Designing an antibody Fv against PTS lactose/cellobiose transporter subunit IIA

The target is PTS lactose/cellobiose transporter subunit IIA from Gammaproteobacteria, possibly one domain of it: METNSVLDEEYLMNLLCQAGAAKSAAMDAIFKAREGSHSEALHQLQISDEIFKEVHKCQTELISMDEGKGKIQMTLILTHIQDHIMNGMLCKEIATELVELYRQCKEKQNA

The starting Fv, numbered sequentially along each chain, is: VH: QVQLLESGAELARPGASVKLSCKASGYSFKLYSMQWVRQRPGQGLEWIGAILIVIRGARYSQKFKGKATLTADTSSSTASMQLSSLASEDSAVYYCARTPGLDGYWGQGTSVTVSS VL: DIQMTQSPSSLSASLGGKVTITCKANQDIGDDLAWYQHKPGKGPRLLIYYASYLKSGISSRFSGSGSGRDYSFSISNLEPEDAATYYCLQDHSLVYTFGGGTKLEIK

Structure prediction before any mutation:
Amino acid sequence: METNSVLDEEYLMNLLCQAGAAKSAAMDAIFKAREGSHSEALHQLQISDEIFKEVHKCQTELISMDEGKGKIQMTLILTHIQDHIMNGMLCKEIATELVELYRQCKEKQNA
Amino acid sequence: QVQLLESGAELARPGASVKLSCKASGYSFKLYSMQWVRQRPGQGLEWIGAILIVIRGARYSQKFKGKATLTADTSSSTASMQLSSLASEDSAVYYCARTPGLDGYWGQGTSVTVSS
Amino acid sequence: DIQMTQSPSSLSASLGGKVTITCKANQDIGDDLAWYQHKPGKGPRLLIYYASYLKSGISSRFSGSGSGRDYSFSISNLEPEDAATYYCLQDHSLVYTFGGGTKLEIK
């Protein structure tokens, strides 16, 4: 039986950095919306969504190569990276709702 | 700057094999996959397959299973495709492209001509 | 492999006009669809990704829409350089599939 493949640390760190950048963009979108800069807020949400979609494709490729058989060794670092990805995705979902909430608040102020 | 430089034109006889190469520069080669696409004269684009560089995992469209074999060499940052049992319908321009990514980087294309 | 049906296969239009091209998948592809422009002697050029996102540096005259199985691509204010063949590509599965292509001629 072959030993499980261990993913390259550079590859794993790249995924972590991307997840962090996407989360940062989502948080910045909330800040922009609070300042009244709705179009900039939407732009930051788009950046966040683009990065998470690319990270998701990387995850899907890895899952397919693992075939659900544990061919890729699960390390604490890989688990940590998966946690950050999921945390960031939740953050983006919440930021989307907050940006819309701030938009509605600004419309009522201008009405 | 990201570049994908493909190998030169190939002329081959029916039944032969050729190996096309795609040399990457300007980025970390193993962080991506490399896909291959062809266009036969007067025809549309056909997706051949892709290789996940970090684990050398290749995947192919059903049409090209057994025809194409994808490999990669991280020491030279080069992805390769071997086409076997060449026939006249394999005459085409072959492209490599980096994937996944929002950047759309493609090689310039390699012409393969199969004639008797 | 996922099948992509692109229509029309060719079309002719006037400068300043608008055209729309469609792609239909044989299953739900979750907006995992790109649109490419291909001119003779050049590699394909990415215009639209994830069904509706405009690639950085691409004119806003290009747009994409759709969901599920049904996707559309439009070019407004047609210019002479828009004459090309256009392709959709699904990247939902690990095995990608191009549509059959649409050759656009500008009168």

All structures and binding outcomes here are computed predictions, not measurements.

VH Val54 rests against target Tyr11, and VH Gly57 grazes target Met65. Do VH Val54Asp and Gly57Phe together make the antibody less effective at binding? Yes, predicted binding is weaker, and no reliable pose emerges. A charge beside the aromatic ring or bulk in place of glycine could be responsible. The starting design remains the current lead.

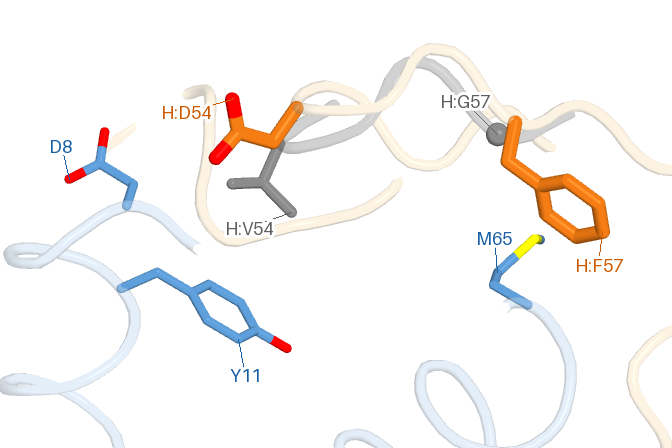
VH Val54Asp and Gly57Phe are overlaid on the earlier pose near target Asp8, Tyr11 and Met65, with old side chains gray, new ones orange and target residues blue. Only one of the repeated predictions is pictured each time, with dashes for its possible hydrogen bonds; a bond that most other predictions lack is treated as absent in the text.

VH Lys30 forms salt bridges with target Asp8 and Glu10. Does VH Lys30Arg strengthen or weaken the complex? It weakens the modelled complex and leaves the antibody's placement uncertain. The charge is unchanged, so the shape of lysine may matter here.

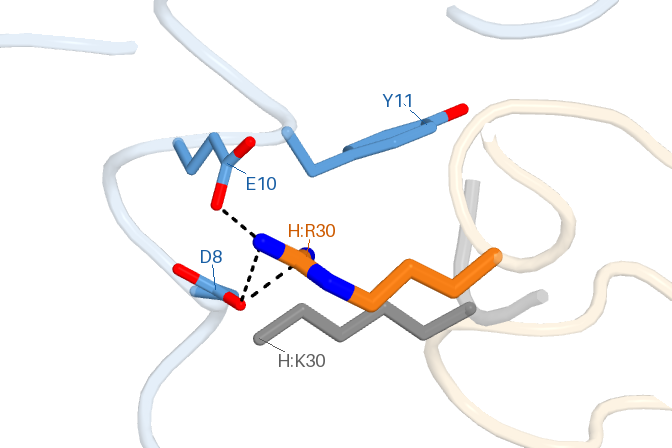
VH Lys30Arg is shown with target Asp8, Glu10 and Tyr11.

VL Tyr50 lies against target Lys53 and hydrogen-bonds to target Glu54, while VL Leu94 touches target Glu61. Would a variant with VL Tyr50Gln and Leu94Gln bind better or worse than the current lead? Worse, by prediction, with no dependable pose. Both replacements give up nonpolar surface, but their effects cannot be separated.

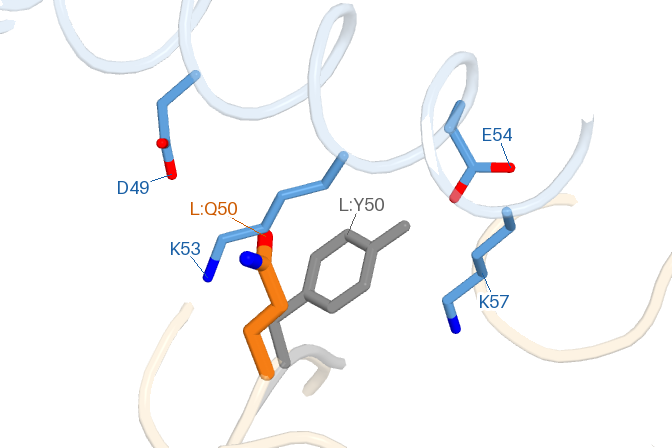
VL Tyr50Gln is overlaid on the earlier pose near target Lys53, Glu54 and Lys57.

Does VH Val54Tyr, which changes the valine lying against target Tyr11, make binding less effective? Yes, binding is expected to suffer, and the pose is unresolved. With aspartate also part of a losing step, this site may prefer a compact nonpolar side chain.

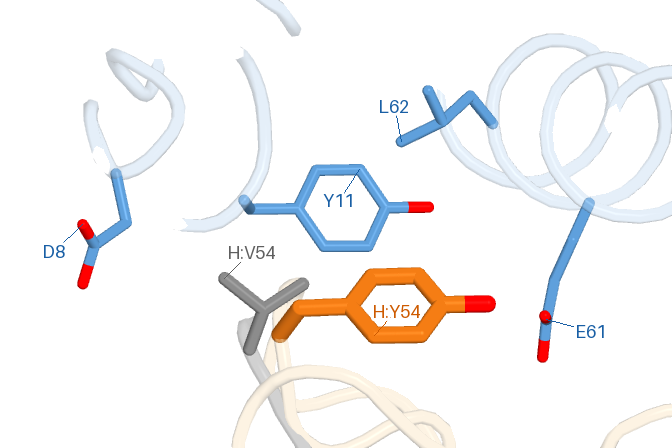
VH Val54Tyr is overlaid on the earlier pose near target Asp8, Tyr11, Glu61 and Leu62.

VL Tyr53 contacts target Gln46 and Glu50 and hydrogen-bonds to target Asp49. Does VL Tyr53Asp strengthen or weaken the complex? It is predicted to weaken it. No trustworthy structure results, but repulsion from the two target carboxylates is a likely cause.

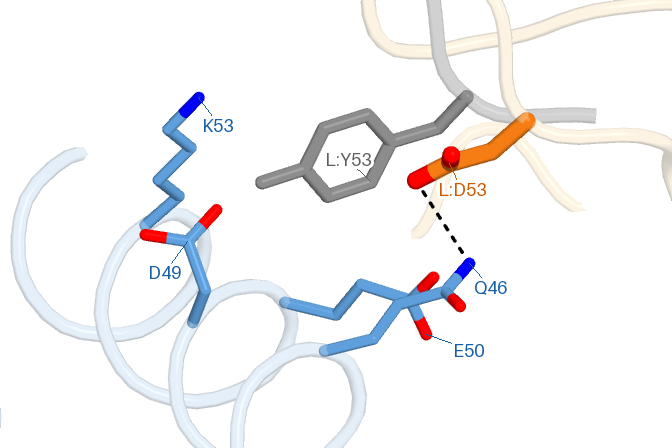
VL Tyr53Asp is shown with target Gln46, Asp49, Glu50 and Lys53.

VH Leu31 nestles against target Glu10, Tyr11 and Asn14. Would VH Leu31Phe bind better or worse than the current lead? Neither, as computed binding is about the same. Phenylalanine covers the same residues, suggesting that either hydrophobic side chain serves. VH Leu52 gains contact with target Leu62, while VH Ser28 loses its hydrogen bond to target Glu10. Leucine stays.

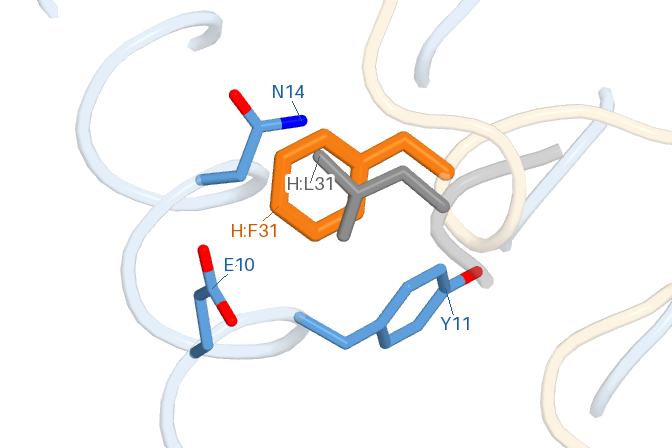
VH Leu31Phe is shown with target Glu10, Tyr11 and Asn14.

VL Asp91 makes a salt bridge with target Lys57. Does VL Asp91Glu render the antibody less effective? Yes, predicted binding drops, and no clear pose is found. The extra methylene may carry the carboxylate out of position.

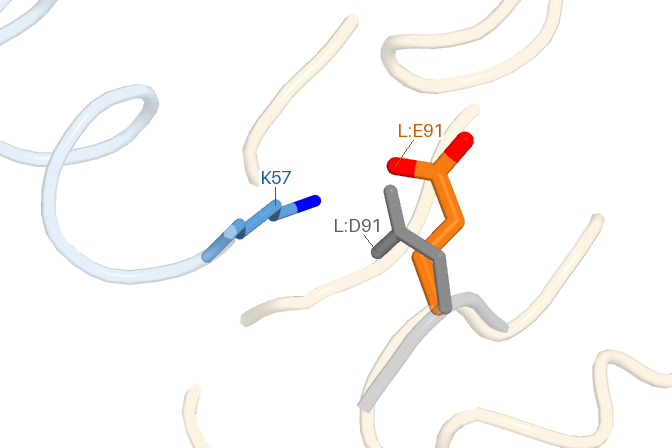
VL Asp91Glu is overlaid on the earlier pose beside target Lys57.

VH Leu31 touches target Glu10, Tyr11 and Asn14, and VH Leu52 touches target Glu61. Do VH Leu31Glu and Leu52Ile strengthen or weaken the complex? They weaken it in the prediction, leaving its geometry in doubt. An acid facing target Glu10 is a plausible cause, though isoleucine's different branching may contribute.

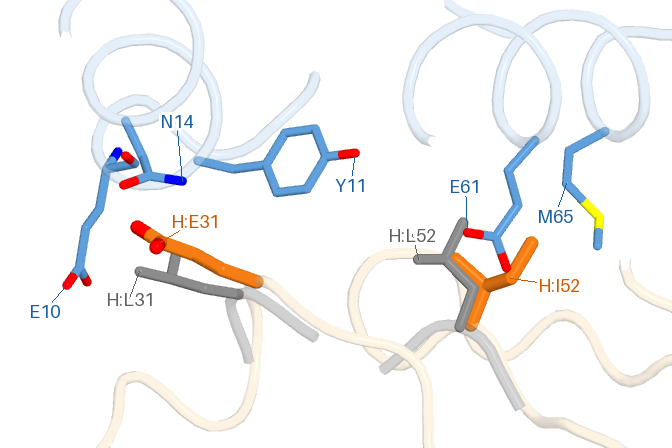
VH Leu31Glu and Leu52Ile are overlaid on the earlier pose near target Glu10, Tyr11, Asn14 and Glu61.

VH Arg59 forms a salt bridge with target Glu61. Would VH Arg59Lys bind better or worse than the current lead? Better, by prediction, and it becomes the current lead. Lysine gives up the bridge and settles against target Ser64 and Met65, while VH Leu52 also reaches that methionine. Closer packing may outweigh the lost ion pair.

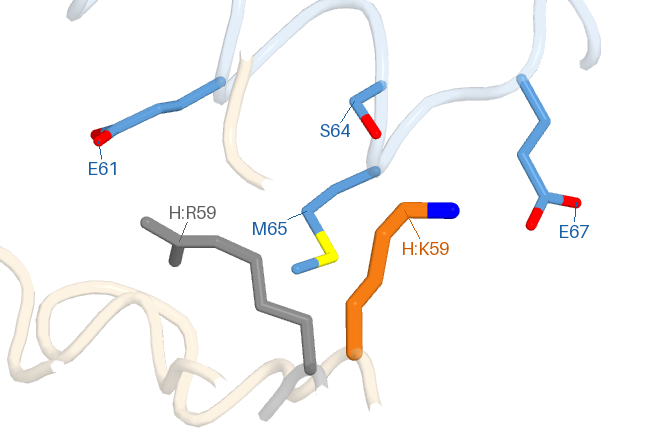
VH Arg59Lys is shown with target Glu61, Ser64, Met65 and Glu67.

VH Gly57 only brushes target Met65. Does VH Gly57Asn make binding less effective? Yes, modelled binding is weaker. Asparagine does lie against the methionine, but the pose shifts, suggesting that this loop needs glycine's small size or backbone freedom.

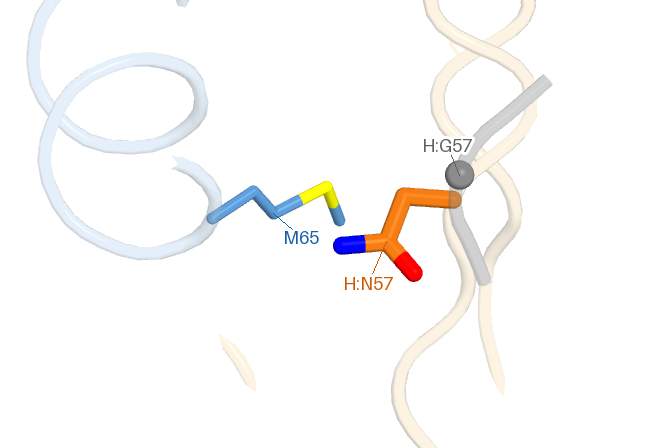
VH Gly57Asn is shown with target Met65.

VH Leu102 touches target Glu50, while VL Tyr53 contacts target Gln46, Asp49 and Glu50. Do VH Leu102Lys and VL Tyr53Arg strengthen or weaken the complex? They strengthen the predicted complex, and both are carried forward. The lysine lies along target Glu50 and Glu54, forming a salt bridge with the former, and the arginine bridges to target Asp49 and Glu50. VL Asp31 also pairs with target Lys53.

Matching this acidic patch with positive charge probably outweighs the arginine's closeness to target Lys53 and a lost hydrogen bond from VH Ser33 to target Glu61. Neither replacement can be credited alone.

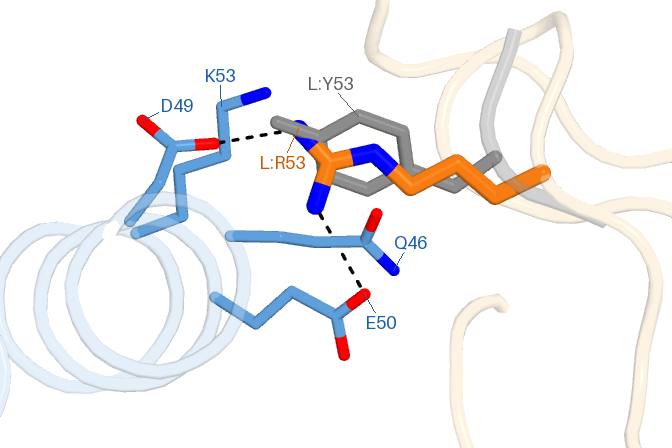
VL Tyr53Arg is shown with target Gln46, Asp49, Glu50 and Lys53.

Neither VH Asp103 nor VL Val95 touches the target consistently. Do VH Asp103Asn and VL Val95Pro make the antibody less effective? No, it is predicted to bind more effectively, and both join the current lead. The asparagine and the backbone of VH Lys102 hydrogen-bond to target Glu54. VH Ser33 regains its bond to target Glu61 and VH Lys59 gains one to target Ser64, although VL Tyr50 leaves target Glu50 and VH Leu52 leaves target Glu61.

Removing a negative charge near an acidic surface may help. Proline makes no lasting contact but could stiffen its loop, so either replacement may contribute.

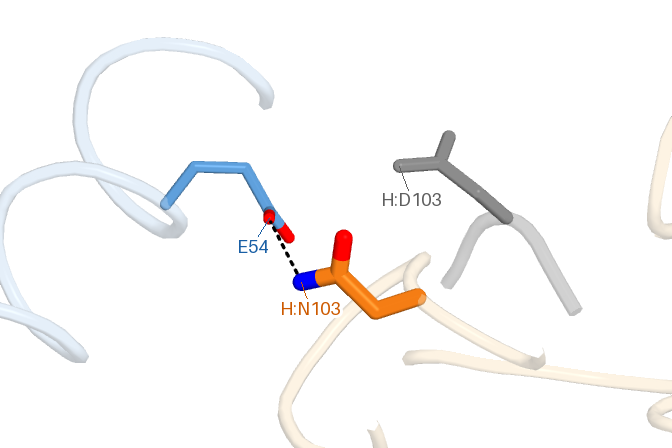
VH Asp103Asn is shown with target Glu54.

VH Gly57 still skims target Met65, and VL Leu94 now rests on target Glu61 and Ser64. Would VH Gly57Thr with VL Leu94Gly bind better or worse than the current lead? Worse, in the prediction. Threonine meets target Met65, but VH Ile55 loses it. The new glycine has no stable contact, and VL Tyr96 loses its hydrogen bond to target Glu61. The pair seems to remove more useful packing than it adds.

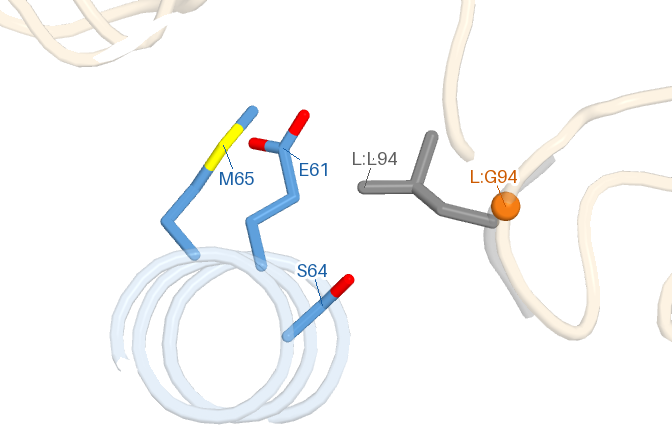
VL Leu94Gly is shown with target Glu61, Ser64 and Met65.

VH Lys102 engages target Glu50 and Glu54, and VL Asp91 pairs with target Lys57. Do VH Lys102Arg and VL Asp91Glu make binding less effective? Yes, computed binding declines. Arginine forms salt bridges with both target glutamates, but VL Glu91 keeps only a backbone hydrogen bond to target Lys57. VH Lys59 and Asn103 also lose their hydrogen bonds to the target. Since VL Asp91Glu is unfavorable alone in an earlier step, the arginine need not be at fault.

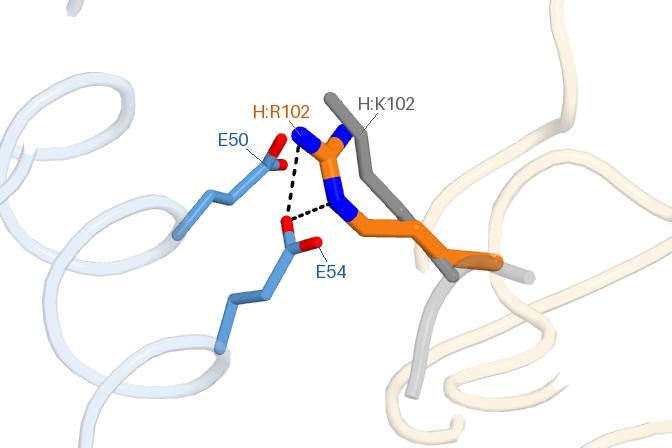
VH Lys102Arg is shown with target Glu50 and Glu54.

VH Gly101 scarcely reaches target Glu54 and Lys57, while VL Tyr50 lies against target Lys53 and Lys57 and hydrogen-bonds to target Glu54. Do VH Gly101Leu and VL Tyr50Met strengthen or weaken the complex? They are expected to weaken it. Leucine contacts target Lys53, Glu54 and Lys57, and methionine contacts target Glu50 and Lys53. However, hydrogen bonds from the tyrosine, VH Lys59 and the VH Lys102 backbone disappear, and the added packing apparently cannot compensate.

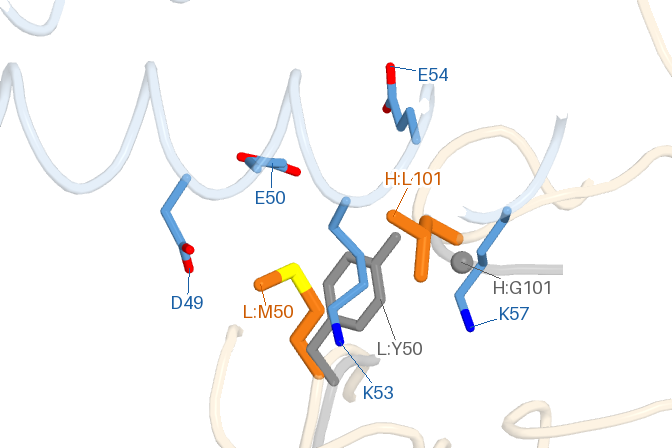
VH Gly101Leu and VL Tyr50Met are shown with target Glu50, Lys53, Glu54 and Lys57.

VH Ile55 sits against target Ser5, Met65 and Ile72, and VH Gly101 lies near target Glu54 and Lys57. Would VH Ile55Arg with Gly101Ala bind better or worse than the current lead? Predicted binding is worse. Arginine contacts target Leu7, Leu62 and Ile72 and hydrogen-bonds to the target Gly70 backbone, while alanine touches target Lys57. VH Lys59 and the VH Lys102 backbone again lose their hydrogen bonds. Charge in a nonpolar patch, or a side chain at VH position 101, could be the cost.

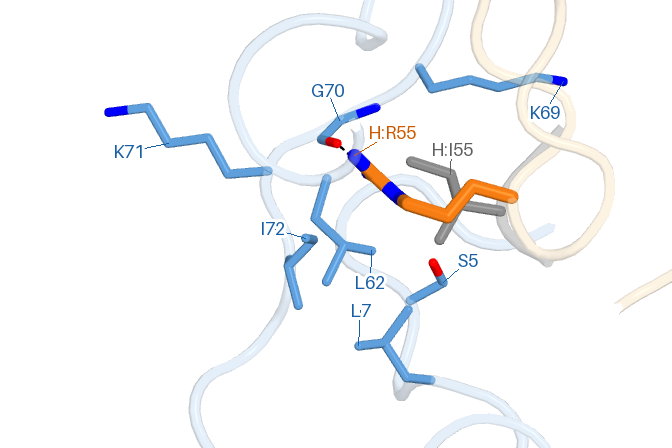
VH Ile55Arg is shown with target Ser5, Leu7, Leu62, Gly70 and Ile72.

VH Lys102 holds target Glu50 by a salt bridge and target Glu54 by a backbone hydrogen bond. Does VH Lys102Tyr render the antibody less effective? Yes, modelled binding weakens. Tyrosine touches and hydrogen-bonds to target Glu54, but VH Asn103 and VL Tyr50 lose their bonds to it, and the bridge to target Glu50 is gone. Lysine probably supports this whole polar network.

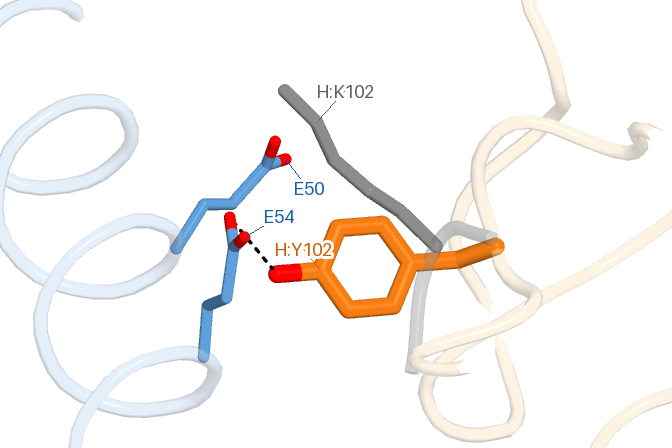
VH Lys102Tyr is shown with target Glu50 and Glu54.

VL Asp91 pairs with target Lys57, and VL Leu94 covers target Glu61 and Ser64. Do VL Asp91Glu and Leu94Asn strengthen or weaken the complex? They weaken the predicted complex greatly. The salt bridge is lost, and asparagine finds no steady partner. Hydrogen bonds from VL Tyr96 to target Glu61 and from the VH Lys102 backbone to target Glu54 also vanish. Disturbing two anchors in one loop may explain the large drop.

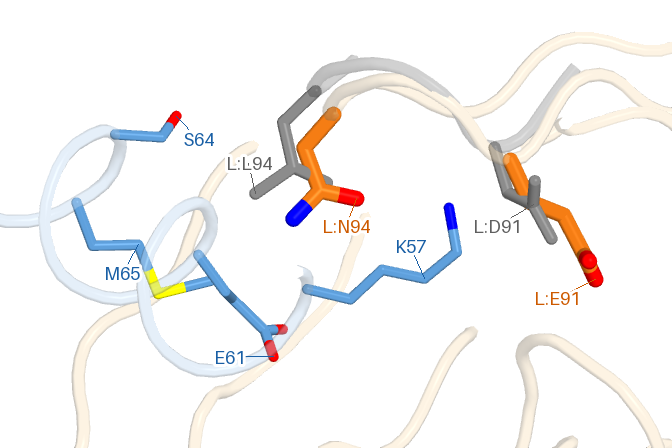
VL Asp91Glu and Leu94Asn are shown with target Lys57, Glu61, Ser64 and Met65.

The best design overall carries VH Arg59Lys, Leu102Lys and Asp103Asn with VL Tyr53Arg and Val95Pro. It is predicted to bind far better than the start, with moderate confidence in its modelled interface.

Its sequence is: VH: QVQLLESGAELARPGASVKLSCKASGYSFKLYSMQWVRQRPGQGLEWIGAILIVIRGAKYSQKFKGKATLTADTSSSTASMQLSSLASEDSAVYYCARTPGKNGYWGQGTSVTVSS VL: DIQMTQSPSSLSASLGGKVTITCKANQDIGDDLAWYQHKPGKGPRLLIYYASRLKSGISSRFSGSGSGRDYSFSISNLEPEDAATYYCLQDHSLPYTFGGGTKLEIK

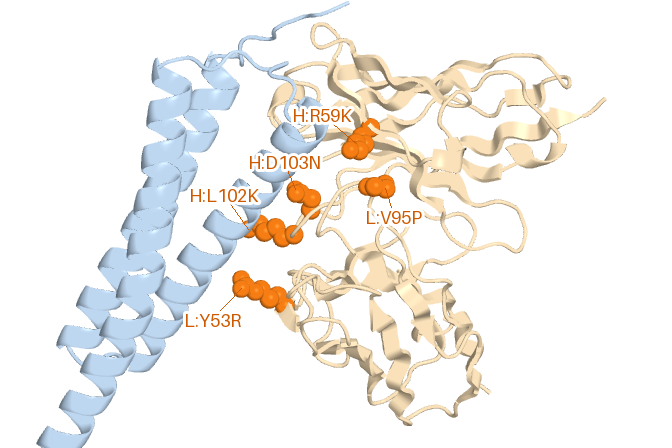
The final complex is shown with the target pale blue, the antibody pale orange and side chains that differ from the start as orange spheres.

The predictions favor a binder that meets target Asp49, Glu50 and Glu54 with positive charges and hydrogen-bond donors, here VH Lys102 and Asn103 and VL Tyr49, Tyr50 and Arg53. Aspartates suit the neighboring lysines, with VL Asp31 facing target Lys53 and VL Asp32 and Asp91 facing target Lys57. VH Lys30 likewise complements target Asp8 and Glu10.

Elsewhere they favor nonpolar packing: VH Leu31 and Val54 around target Tyr11, VH Leu52 and Ile55 around target Met65, and VL Leu94 over target Glu61 and Ser64. Lysine is preferred to arginine at VH position 59, beside target Ser64 and Met65.

They argue against placing acids opposite the target's acids, trading VL Leu94 for a polar residue or glycine, and adding side chains at VH Gly57 or Gly101, although much of this evidence comes from paired replacements. Keeping the charge is no guarantee either, since arginine at VH position 30 and glutamate at VL position 91 each lower predicted binding.